Editing a nanobody against Helicobacter pylori RimM

The target was ribosome maturation factor RimM from Helicobacter pylori: MVSMLLVGRIGKSVGLNGGLRLHLESDFPECLKKGVKVSVAPLNAFSCVSSFKEYIIHSYEHAKNLLFLETIQTPEKAKELTNLGLFMSEAESKKLCVLKEGEFFYCDLVGLSVVEENEILGKVIEIQRISQTDYFLVETTLNLVEKGLAKIFLIPYRDFYIQEILLQDKKITTHNAKTLLENS

The starting nanobody, numbered sequentially along its chain, was: QVQLQESGGGLVQAGGSLRLSCTTSGFTFRLAIMSWFRQAPGEEREFVGAIHGGSGITDYADSVKGRFTISRDNAKNTFYLQMNSLKTEDTAVYYCAKSDGLFISRSESEYDYWGQGTQVTVSS

Backbone model:
């Protein structure tokens, strides 16, 4: 079950390119960044997710209360959203709040491919802190699991294991990490 | 051996600018979090800002947001604090520090190694 939080109320269509006035219900407009997932539904849609339509934020100008959503590029399409509520999932909101104070790095790390010597070992699914050491929790790639290796394993964030974090390429390169997997 | 050494401190008039440098060695710069803290006389050491050496992600204390910028030069293992629009309350000893953590922390207890500090004095 996905809980939805009201971010604001969509006002009138603005301009010729699908702009929308947004009446914020949140004190944190900086969470409305390009690429963030939001949903639109009637303001009374508190407990049923099936009436929500998902959008992606293109831009938000807080000084003007002006919102642009991807796929909403004309005044005709923008008018369809007038007087509806803008919502964000509770999980997305908590992730964004955790990231505001320089923690954008966490949400960029989940989903990265773990690659060692050009072999994909798996994908990061979580970051854990154990006894003041950070660890990547990695879901092992299927072909290695089929060979009998563990379905998940931990890689310490240490120079011995971590070669480079390449956010643009959506990967982490490692060394000595396959040995961790083989011994787990 | 891990070493951090600050430079660039001095006397500057209010409204002026100053750039601090922290030269580092003995650790993998691209995996570390490097931070600036400051301590005014009679006060506790306070967080100023930090940067992750690999990603370039930064965090700043609210009191310096918009005025101070942290940057890094990975080739020189050096990171910087550019201080603009300086105020008399920015007067302090500025320290650089590093952590092996993956995430930036504002708590000084998360930083393992510290420089000796450099005095910044902002006159009215």
């Amino acid at each position: 079950m996905v809980s939805m939080l009201l971010v604001g109320r969509i006002g009138k269509s603005v301009g010729l390119n699908g702009g929308l006035r947004l009446h914020l219900e949140s004190d944190f407009p900086e969470c409305l960044k390009k690429g963030v997932k939001v949903s639109v539904a009637p303001l009374n849609a508190f407990s049923c997710v099936s009436s929500f339509k998902e959008y992606i934020i293109h831009s938000y100008e807080h000084a003007k209360n002006l919102l642009f959503l991807e796929t909403i590029q004309t005044p005709e399409k923008a008018k369809e959203l007038t007087n509806l509520g803008l919502f964000m999932s509770e999980a997305e909101s908590k992730k964004l709040c955790v990231l505001k104070e320089g923690e954008f790095f966490y949400c960029d790390l989940v989903g990265l491919s773990v690659v060692e010597e050009n072999e994909i070992l798996g994908k990061v699914i979580e970051i854990q802190r154990i006894s003041q050491t950070d660890y990547f929790l990695v879901e092992t790639t299927l072909n290695l699991v089929e060979k009998g290796l563990a379905k998940i394993f931990l890689i310490p964030y240490r120079d011995f294991y971590i070669q480079e974090i390449l956010l643009q390429d959506k990967k982490i390169t490692t060394h000595n990490a396959k040995t961790l997997l083989e011994n787990s | 051996q891990v070493q951090l050494q600050e430079s660039g401190g001095g006397l500057v008039q209010a409204g002026g600018s100053l750039r601090l440098s922290c030269t580092t060695s003995g650790f993998t710069f691209r995996l570390a979090i490097m931070s600036w803290f400051r301590q005014a006389p009679g006060e506790e050491r306070e967080f100023v800002g930090a940067i992750h050496g690999g990603s370039g992600i930064t965090d700043y204390a609210d009191s310096v947001k918009g005025r101070f910028t942290i940057s890094r030069d990975n080739a020189k293992n050096t990171f910087y604090l550019q201080m603009n629009s300086l105020k008399t309350e920015d007067t302090a000893v500025y320290y650089c520090a590093k952590s092996d953590g993956l995430f930036i922390s504002r708590s000084e207890s998360e930083y393992d190694y510290w420089g000796q500090g450099t005095q910044v004095t902002v006159s009215s």

All structures and binding effects described here were computed, and none should be taken as an experimental finding.

The first variant was Arg106Lys in the nanobody's CDR3, where the arginine had no stable contact with the target. I'd call it a slight winner for predicted binding, and it became the reference, the design carried forward for editing and comparison. The lysine lay against target Lys100, a pairing of like charges that did not readily explain the gain.

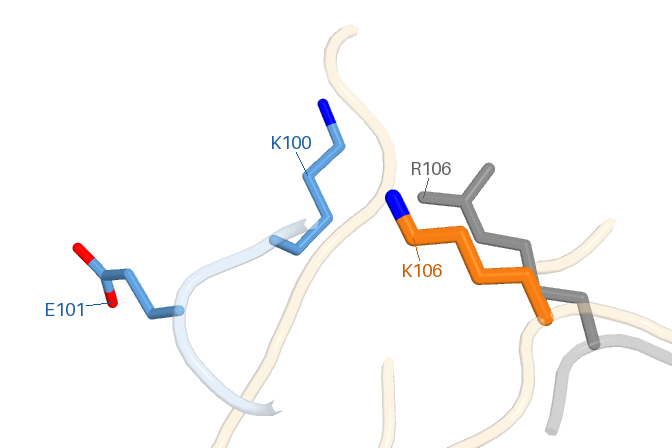
Arg106Lys beside target Lys100 and Glu101, with the old side chain gray, the new one orange and target residues blue. In every panel, a dashed line is a polar contact in that particular model; only those that persist from model to model count as bonds in the text.

Glu110Asp shortened a CDR3 side chain that formed a salt bridge with target Arg129. The predicted effect on binding was neutral, and the reference stood. The aspartate lost the bridge while binder Asp59 met target Glu101, so the ion pair was probably either minor or easily compensated.

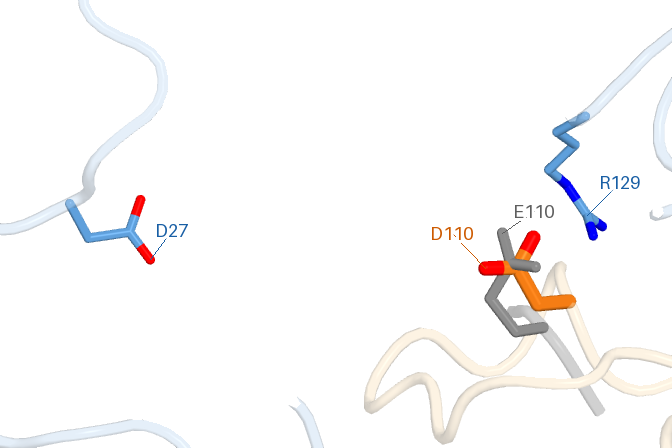
Glu110Asp with target Asp27 and Arg129.

Thr28Tyr replaced a CDR1 threonine that rested on target Asp159 and hydrogen-bonded to it. It left modelled binding essentially unchanged and was not kept. The tyrosine still touched Asp159 but lost the bond. The nanobody shifted, gaining a backbone hydrogen bond from its Gly54 to target Tyr157 and losing the bridge to target Arg129, perhaps an even trade.

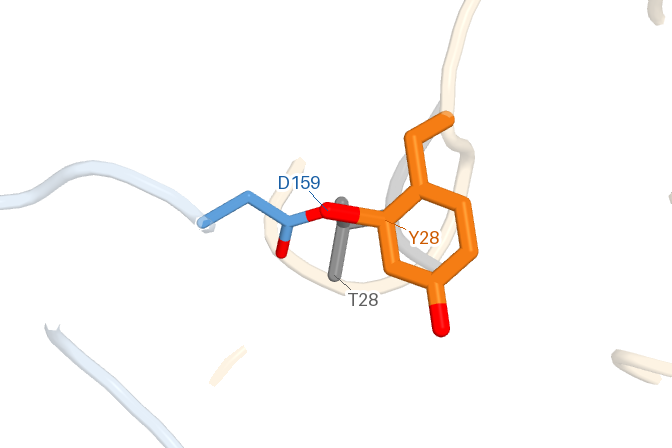
Thr28Tyr with target Asp159.

Arg30Ile removed a CDR1 arginine that paired with target Asp159 and hydrogen-bonded to the backbone of target Gln163. Binding was expected to persist much as before, and the arginine stayed. Isoleucine leaned on target Glu164 instead, suggesting that those polar links were replaceable.

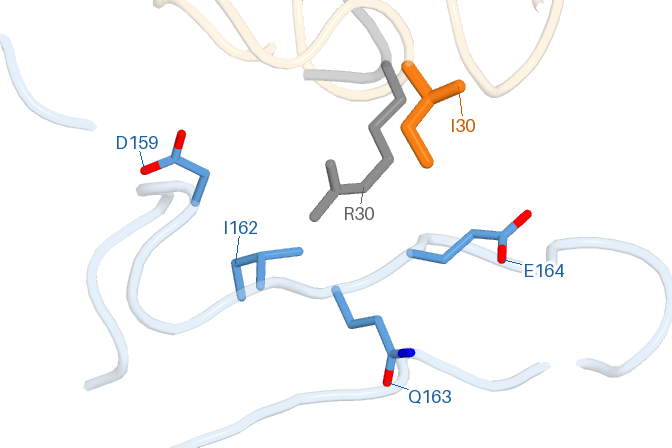
Arg30Ile with target Asp159, Ile162, Gln163 and Glu164.

Ile57Ser changed a CDR2 residue that sat against target Phe105. I'd call it a loser for predicted binding, and it was dropped. The nanobody could no longer be placed reliably, so there were no new contacts to interpret. A small hydroxyl side chain was presumably a poor cover for the aromatic ring.

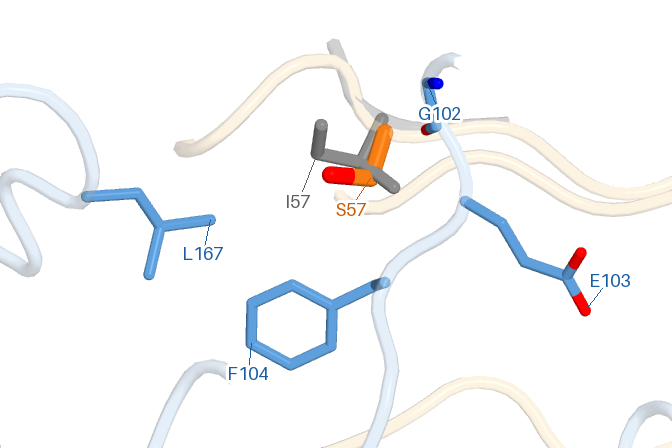
Ile57Ser, with the old binder laid onto the new pose, near target Gly102, Glu103, Phe104 and Leu167.

Leu31Met altered a CDR1 leucine that touched target Tyr157, Asp159 and Ile162, with its backbone hydrogen-bonded to Tyr157. The computed call on binding was neutral, and leucine was retained. Methionine preserved all these contacts and added target Arg158, apparently doing the same nonpolar job.

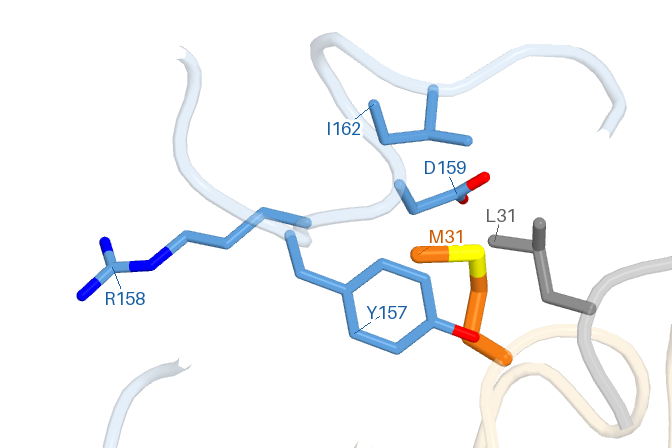
Leu31Met with target Tyr157, Arg158, Asp159 and Ile162.

Leu102Val trimmed a CDR3 leucine nestled among target Phe105, Leu109, Ile127, Asp134, Phe136 and Tyr157, with a backbone hydrogen bond to Asp134. It weakened predicted binding and was discarded. Valine kept the bond but lost both phenylalanines, and the pose moved, taking binder Phe103 off target Phe105. The shorter, beta-branched side chain probably underfilled this largely hydrophobic pocket.

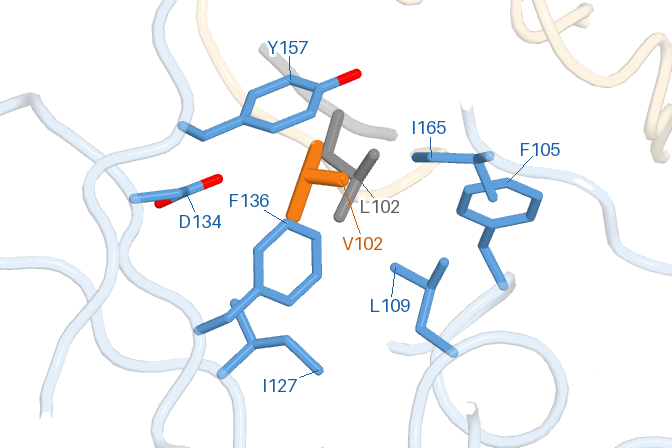
Leu102Val among target Phe105, Leu109, Ile127, Asp134, Phe136 and Tyr157.

Lys106Gln took the charge off the binder residue lying against target Lys100. Binding was predicted to hold about level, so lysine remained. Glutamine found no lasting partner, while binder Thr58 gained hydrogen bonds to target Glu101. The contact with Lys100 seemed dispensable.

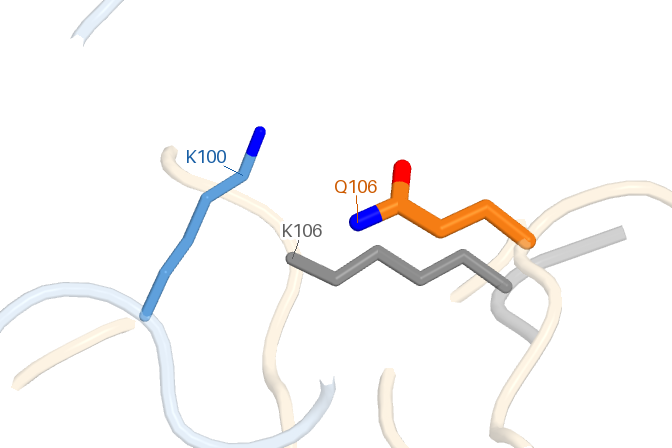
Lys106Gln with target Lys100.

Ser55Met lengthened a CDR2 residue that touched only target Phe105. I'd call it a winner for predicted binding, and it joined Lys106 in the reference. Methionine kept Phe105 and reached target Ile165 and Leu167, and binder Ile57 now met Leu167 too. Its flexible, nonpolar chain likely buried hydrophobic surface that serine had left open.

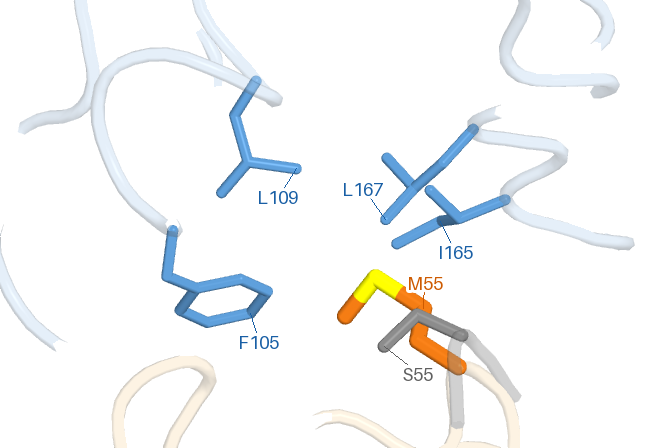
Ser55Met with target Phe105, Leu109, Ile165 and Leu167.

Ile57Met exchanged the isoleucine now resting on target Phe105 and Leu167. Its modelled effect on binding was neutral, and it was not adopted. Methionine held Phe105 and traded Leu167 for target Glu101. Given the serine result, nonpolar cover for Phe105 seemed to matter more than exact shape.

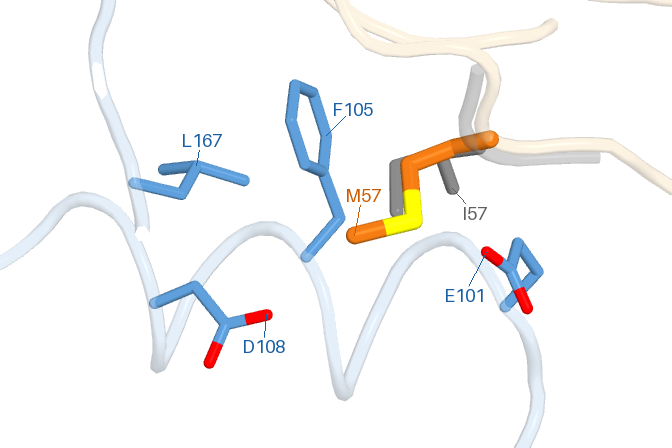
Ile57Met with target Glu101, Phe105, Asp108 and Leu167.

Arg30Ser + Met55Gly removed both the arginine, linked to target Asp159 and the backbone of Ile162 and Gln163, and the methionine covering target Phe105, Ile165 and Leu167. The pair weakened computed binding and was set aside. Serine made no steady contact, and glycine only grazed Phe105 and Leu167. Lost hydrophobic packing was a plausible cause, but this variant alone could not separate the edits.

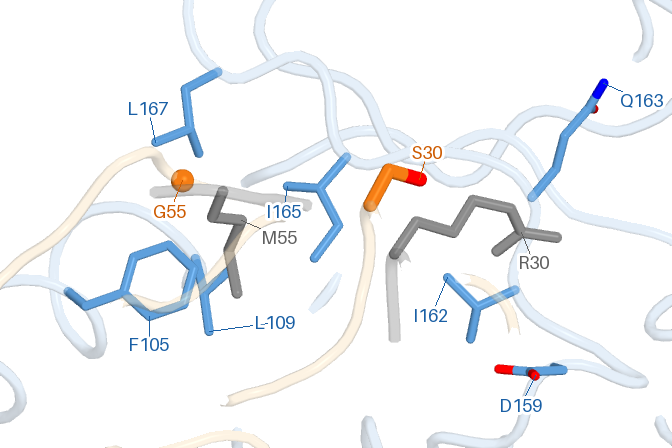
Arg30Ser + Met55Gly with target Phe105, Asp159, Ile162, Gln163, Ile165 and Leu167.

Ile57Phe put a ring where isoleucine met target Phe105 and Leu167. Binding was expected to stay about the same, and the reference was unchanged. Phenylalanine kept both partners and added target Glu101, so the position appeared to accept extra nonpolar bulk without rewarding it.

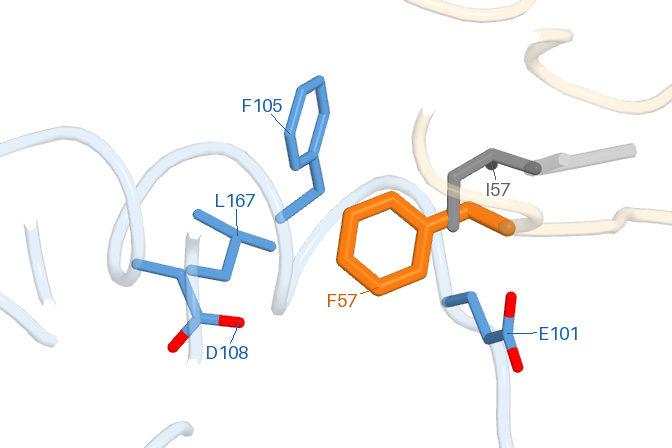
Ile57Phe with target Glu101, Phe105, Asp108 and Leu167.

Arg30Ser + Leu102Tyr replaced the arginine linked to target Asp159, Ile162 and Gln163, and the leucine then lodged among target Leu109, Ile127, Asp134, Phe136 and Tyr157. I'd call the pair a heavy loser for predicted binding, and neither edit was kept. No trustworthy pose emerged. Since position 30 had tolerated isoleucine, I suspected that tyrosine was too large or polar for the pocket, though it was not tested alone.

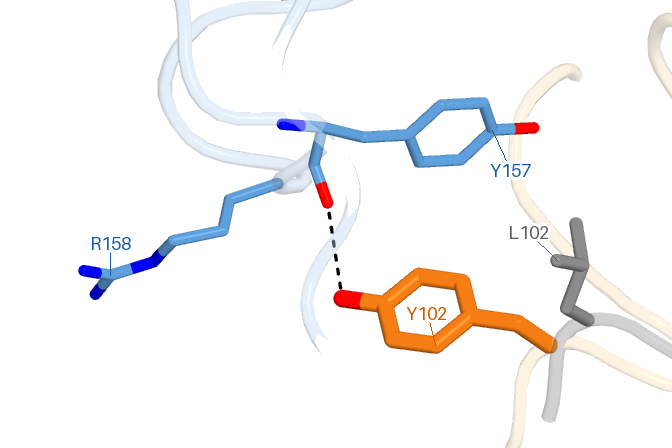
Leu102Tyr, with the old binder laid onto the new pose, near target Tyr157 and Arg158.

Phe103Ile shrank a CDR3 side chain that spanned target Phe105, Tyr106, Leu109 and Ile127. The prediction for binding came out neutral, and phenylalanine stayed. Isoleucine retained only Phe105, while binder Tyr60 and Lys65 settled against target Glu101. Either these contacts compensated, or the ring contributed less than its footprint suggested.

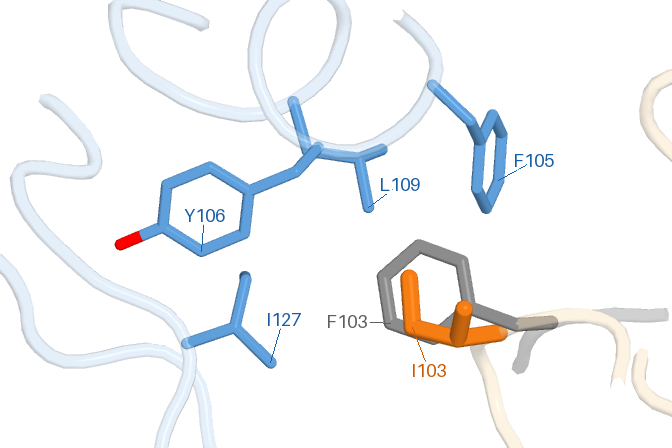
Phe103Ile with target Phe105, Tyr106, Leu109 and Ile127.

Arg30Ser then came alone, replacing the arginine that engaged target Asp159 and the backbone of Ile162 and Gln163. It left predicted binding about unchanged and was not carried forward. Serine merely brushed Gln163, and binder Met55 lost target Phe105 and Ile165 as new contacts formed on target Phe104. This tolerance pointed to Met55Gly and Leu102Tyr as the likelier liabilities in the earlier pairs.

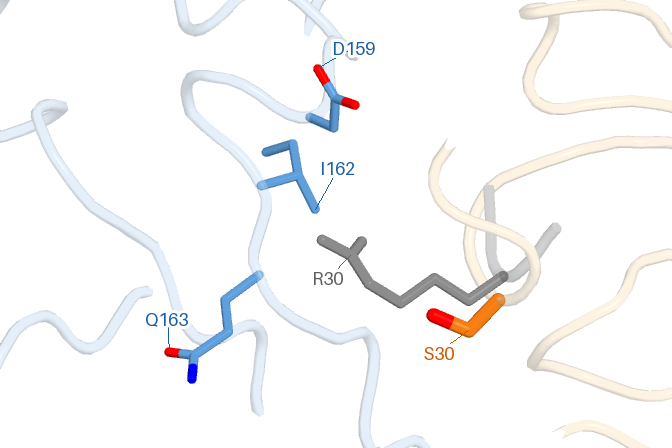
Arg30Ser with target Asp159, Ile162 and Gln163.

Met55Gly + Ser109Glu took the methionine off target Phe105, Ile165 and Leu167 and charged a CDR3 position that had no regular partner. The computed verdict on binding was unfavorable, and the reference held. Glycine scarcely reached Phe105 and Leu167, and the glutamate remained unengaged. Losing the methionine again seemed the likelier cause, although an effect of the charge could not be excluded.

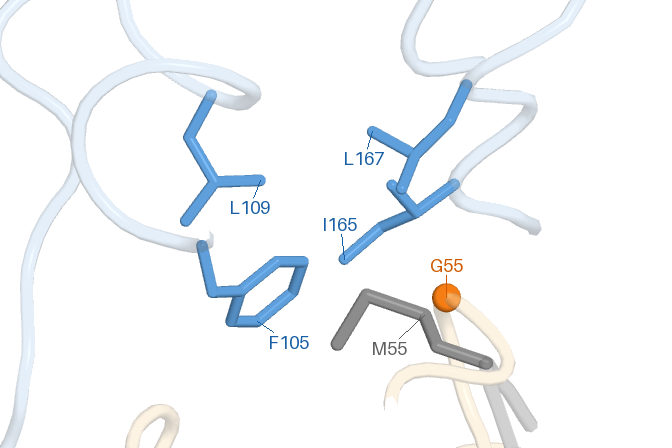
Met55Gly with target Phe105, Leu109, Ile165 and Leu167.

Thr58Tyr enlarged a CDR2 residue that only skimmed target Glu101. With this edit binding was expected to weaken, and it was rejected. Tyrosine made just a glancing contact with target Lys100, and the nanobody shifted, separating its Leu31 from target Tyr157 and breaking the bridge from its Arg30 to target Asp159. The ring may have disturbed the seating without finding a useful partner.

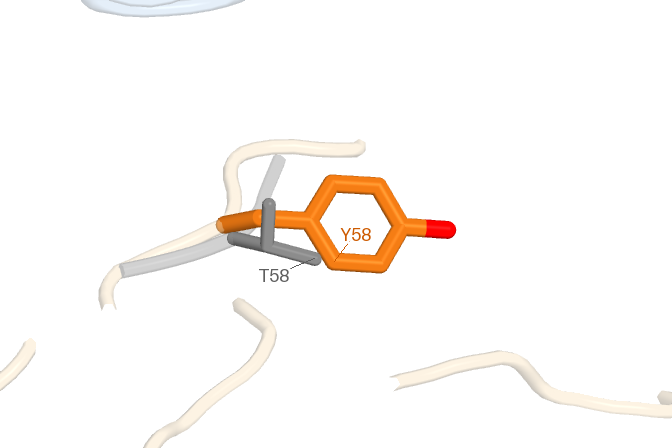
Thr58Tyr, with the old binder laid onto the new pose and no target residue near enough to draw.

Leu102Lys put a charge in place of the leucine enclosed by target Leu109, Ile127, Asp134, Phe136 and Tyr157. I'd call it a loser by a wide margin for predicted binding, and leucine stayed. The complex had no dependable pose. Burying a charged amine among mostly nonpolar residues was probably too costly, even with Asp134 nearby.

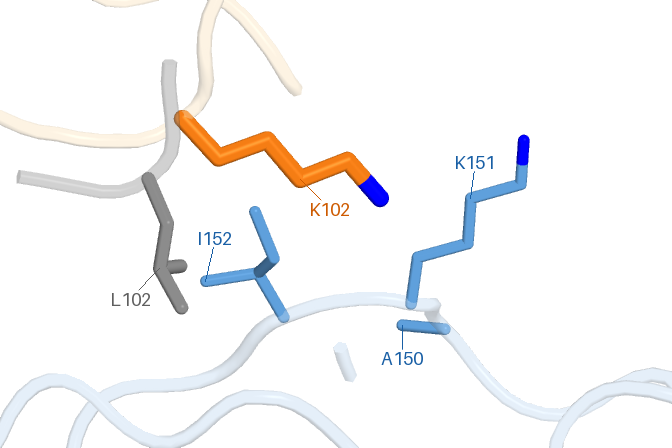
Leu102Lys, with the old binder laid onto the new pose, near target Ala150, Lys151 and Ile152.

Met55Gly + Ile57Pro changed both CDR2 residues lying on target Phe105 and Leu167, of which the methionine also touched target Ile165. The predicted effect on binding was favorable, and this variant became the reference. Glycine made no stable contact, but proline and binder His52 lay against Phe105. His52 gave up its hydrogen bond to target Tyr157, and the backbone of binder Gly54 formed one instead. Glycine permits unusual backbone angles and proline restricts them, so together they may have reshaped the loop and made the methionine unnecessary. That would fit the poorer showing of Gly55 alongside Ile57, though proline was never tested alone.

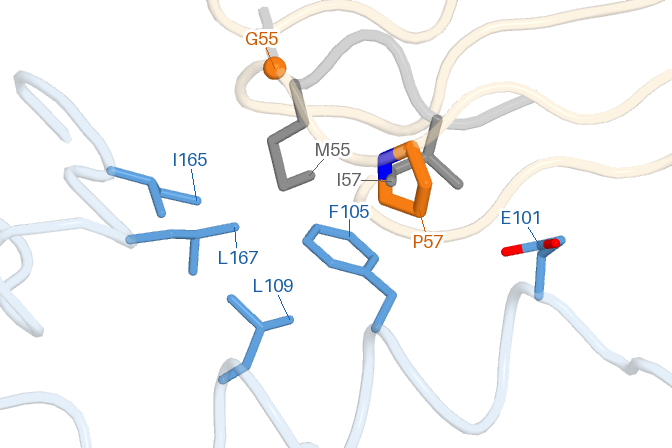
Met55Gly + Ile57Pro with target Glu101, Phe105, Leu109, Ile165 and Leu167.

The best design overall carried Ser55Gly + Ile57Pro + Arg106Lys relative to the start. It was predicted to bind far better than the starting nanobody, with moderate confidence in the modelled interface. Its sequence was: QVQLQESGGGLVQAGGSLRLSCTTSGFTFRLAIMSWFRQAPGEEREFVGAIHGGGGPTDYADSVKGRFTISRDNAKNTFYLQMNSLKTEDTAVYYCAKSDGLFISKSESEYDYWGQGTQVTVSS

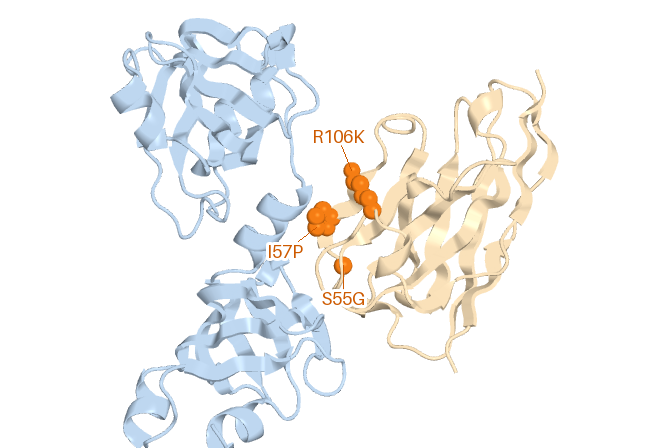
The whole final complex, with the target pale blue, the binder pale orange and the side chains that differ from the start as orange spheres.

The predictions favored, above all, leucine at binder position 102, filling the pocket of target Phe105, Leu109, Phe136 and Tyr157 while its backbone bonded to target Asp134. They also favored nonpolar cover for target Phe105 from binder position 57, where isoleucine, methionine and phenylalanine were comparable. CDR2 improved when Met55 reached target Ile165 and Leu167, and did better still with Gly55 and Pro57 together. Supporting contacts came from leucine or methionine at binder position 31, against target Tyr157, and phenylalanine or isoleucine at binder position 103, against target Phe105. The polar links from binder Thr28, Arg30 and Glu110 were individually expendable. The changes to avoid, on these predictions, were valine, lysine and probably tyrosine at binder position 102, serine at 57, tyrosine at 58, and probably trading Met55 for glycine without the accompanying proline.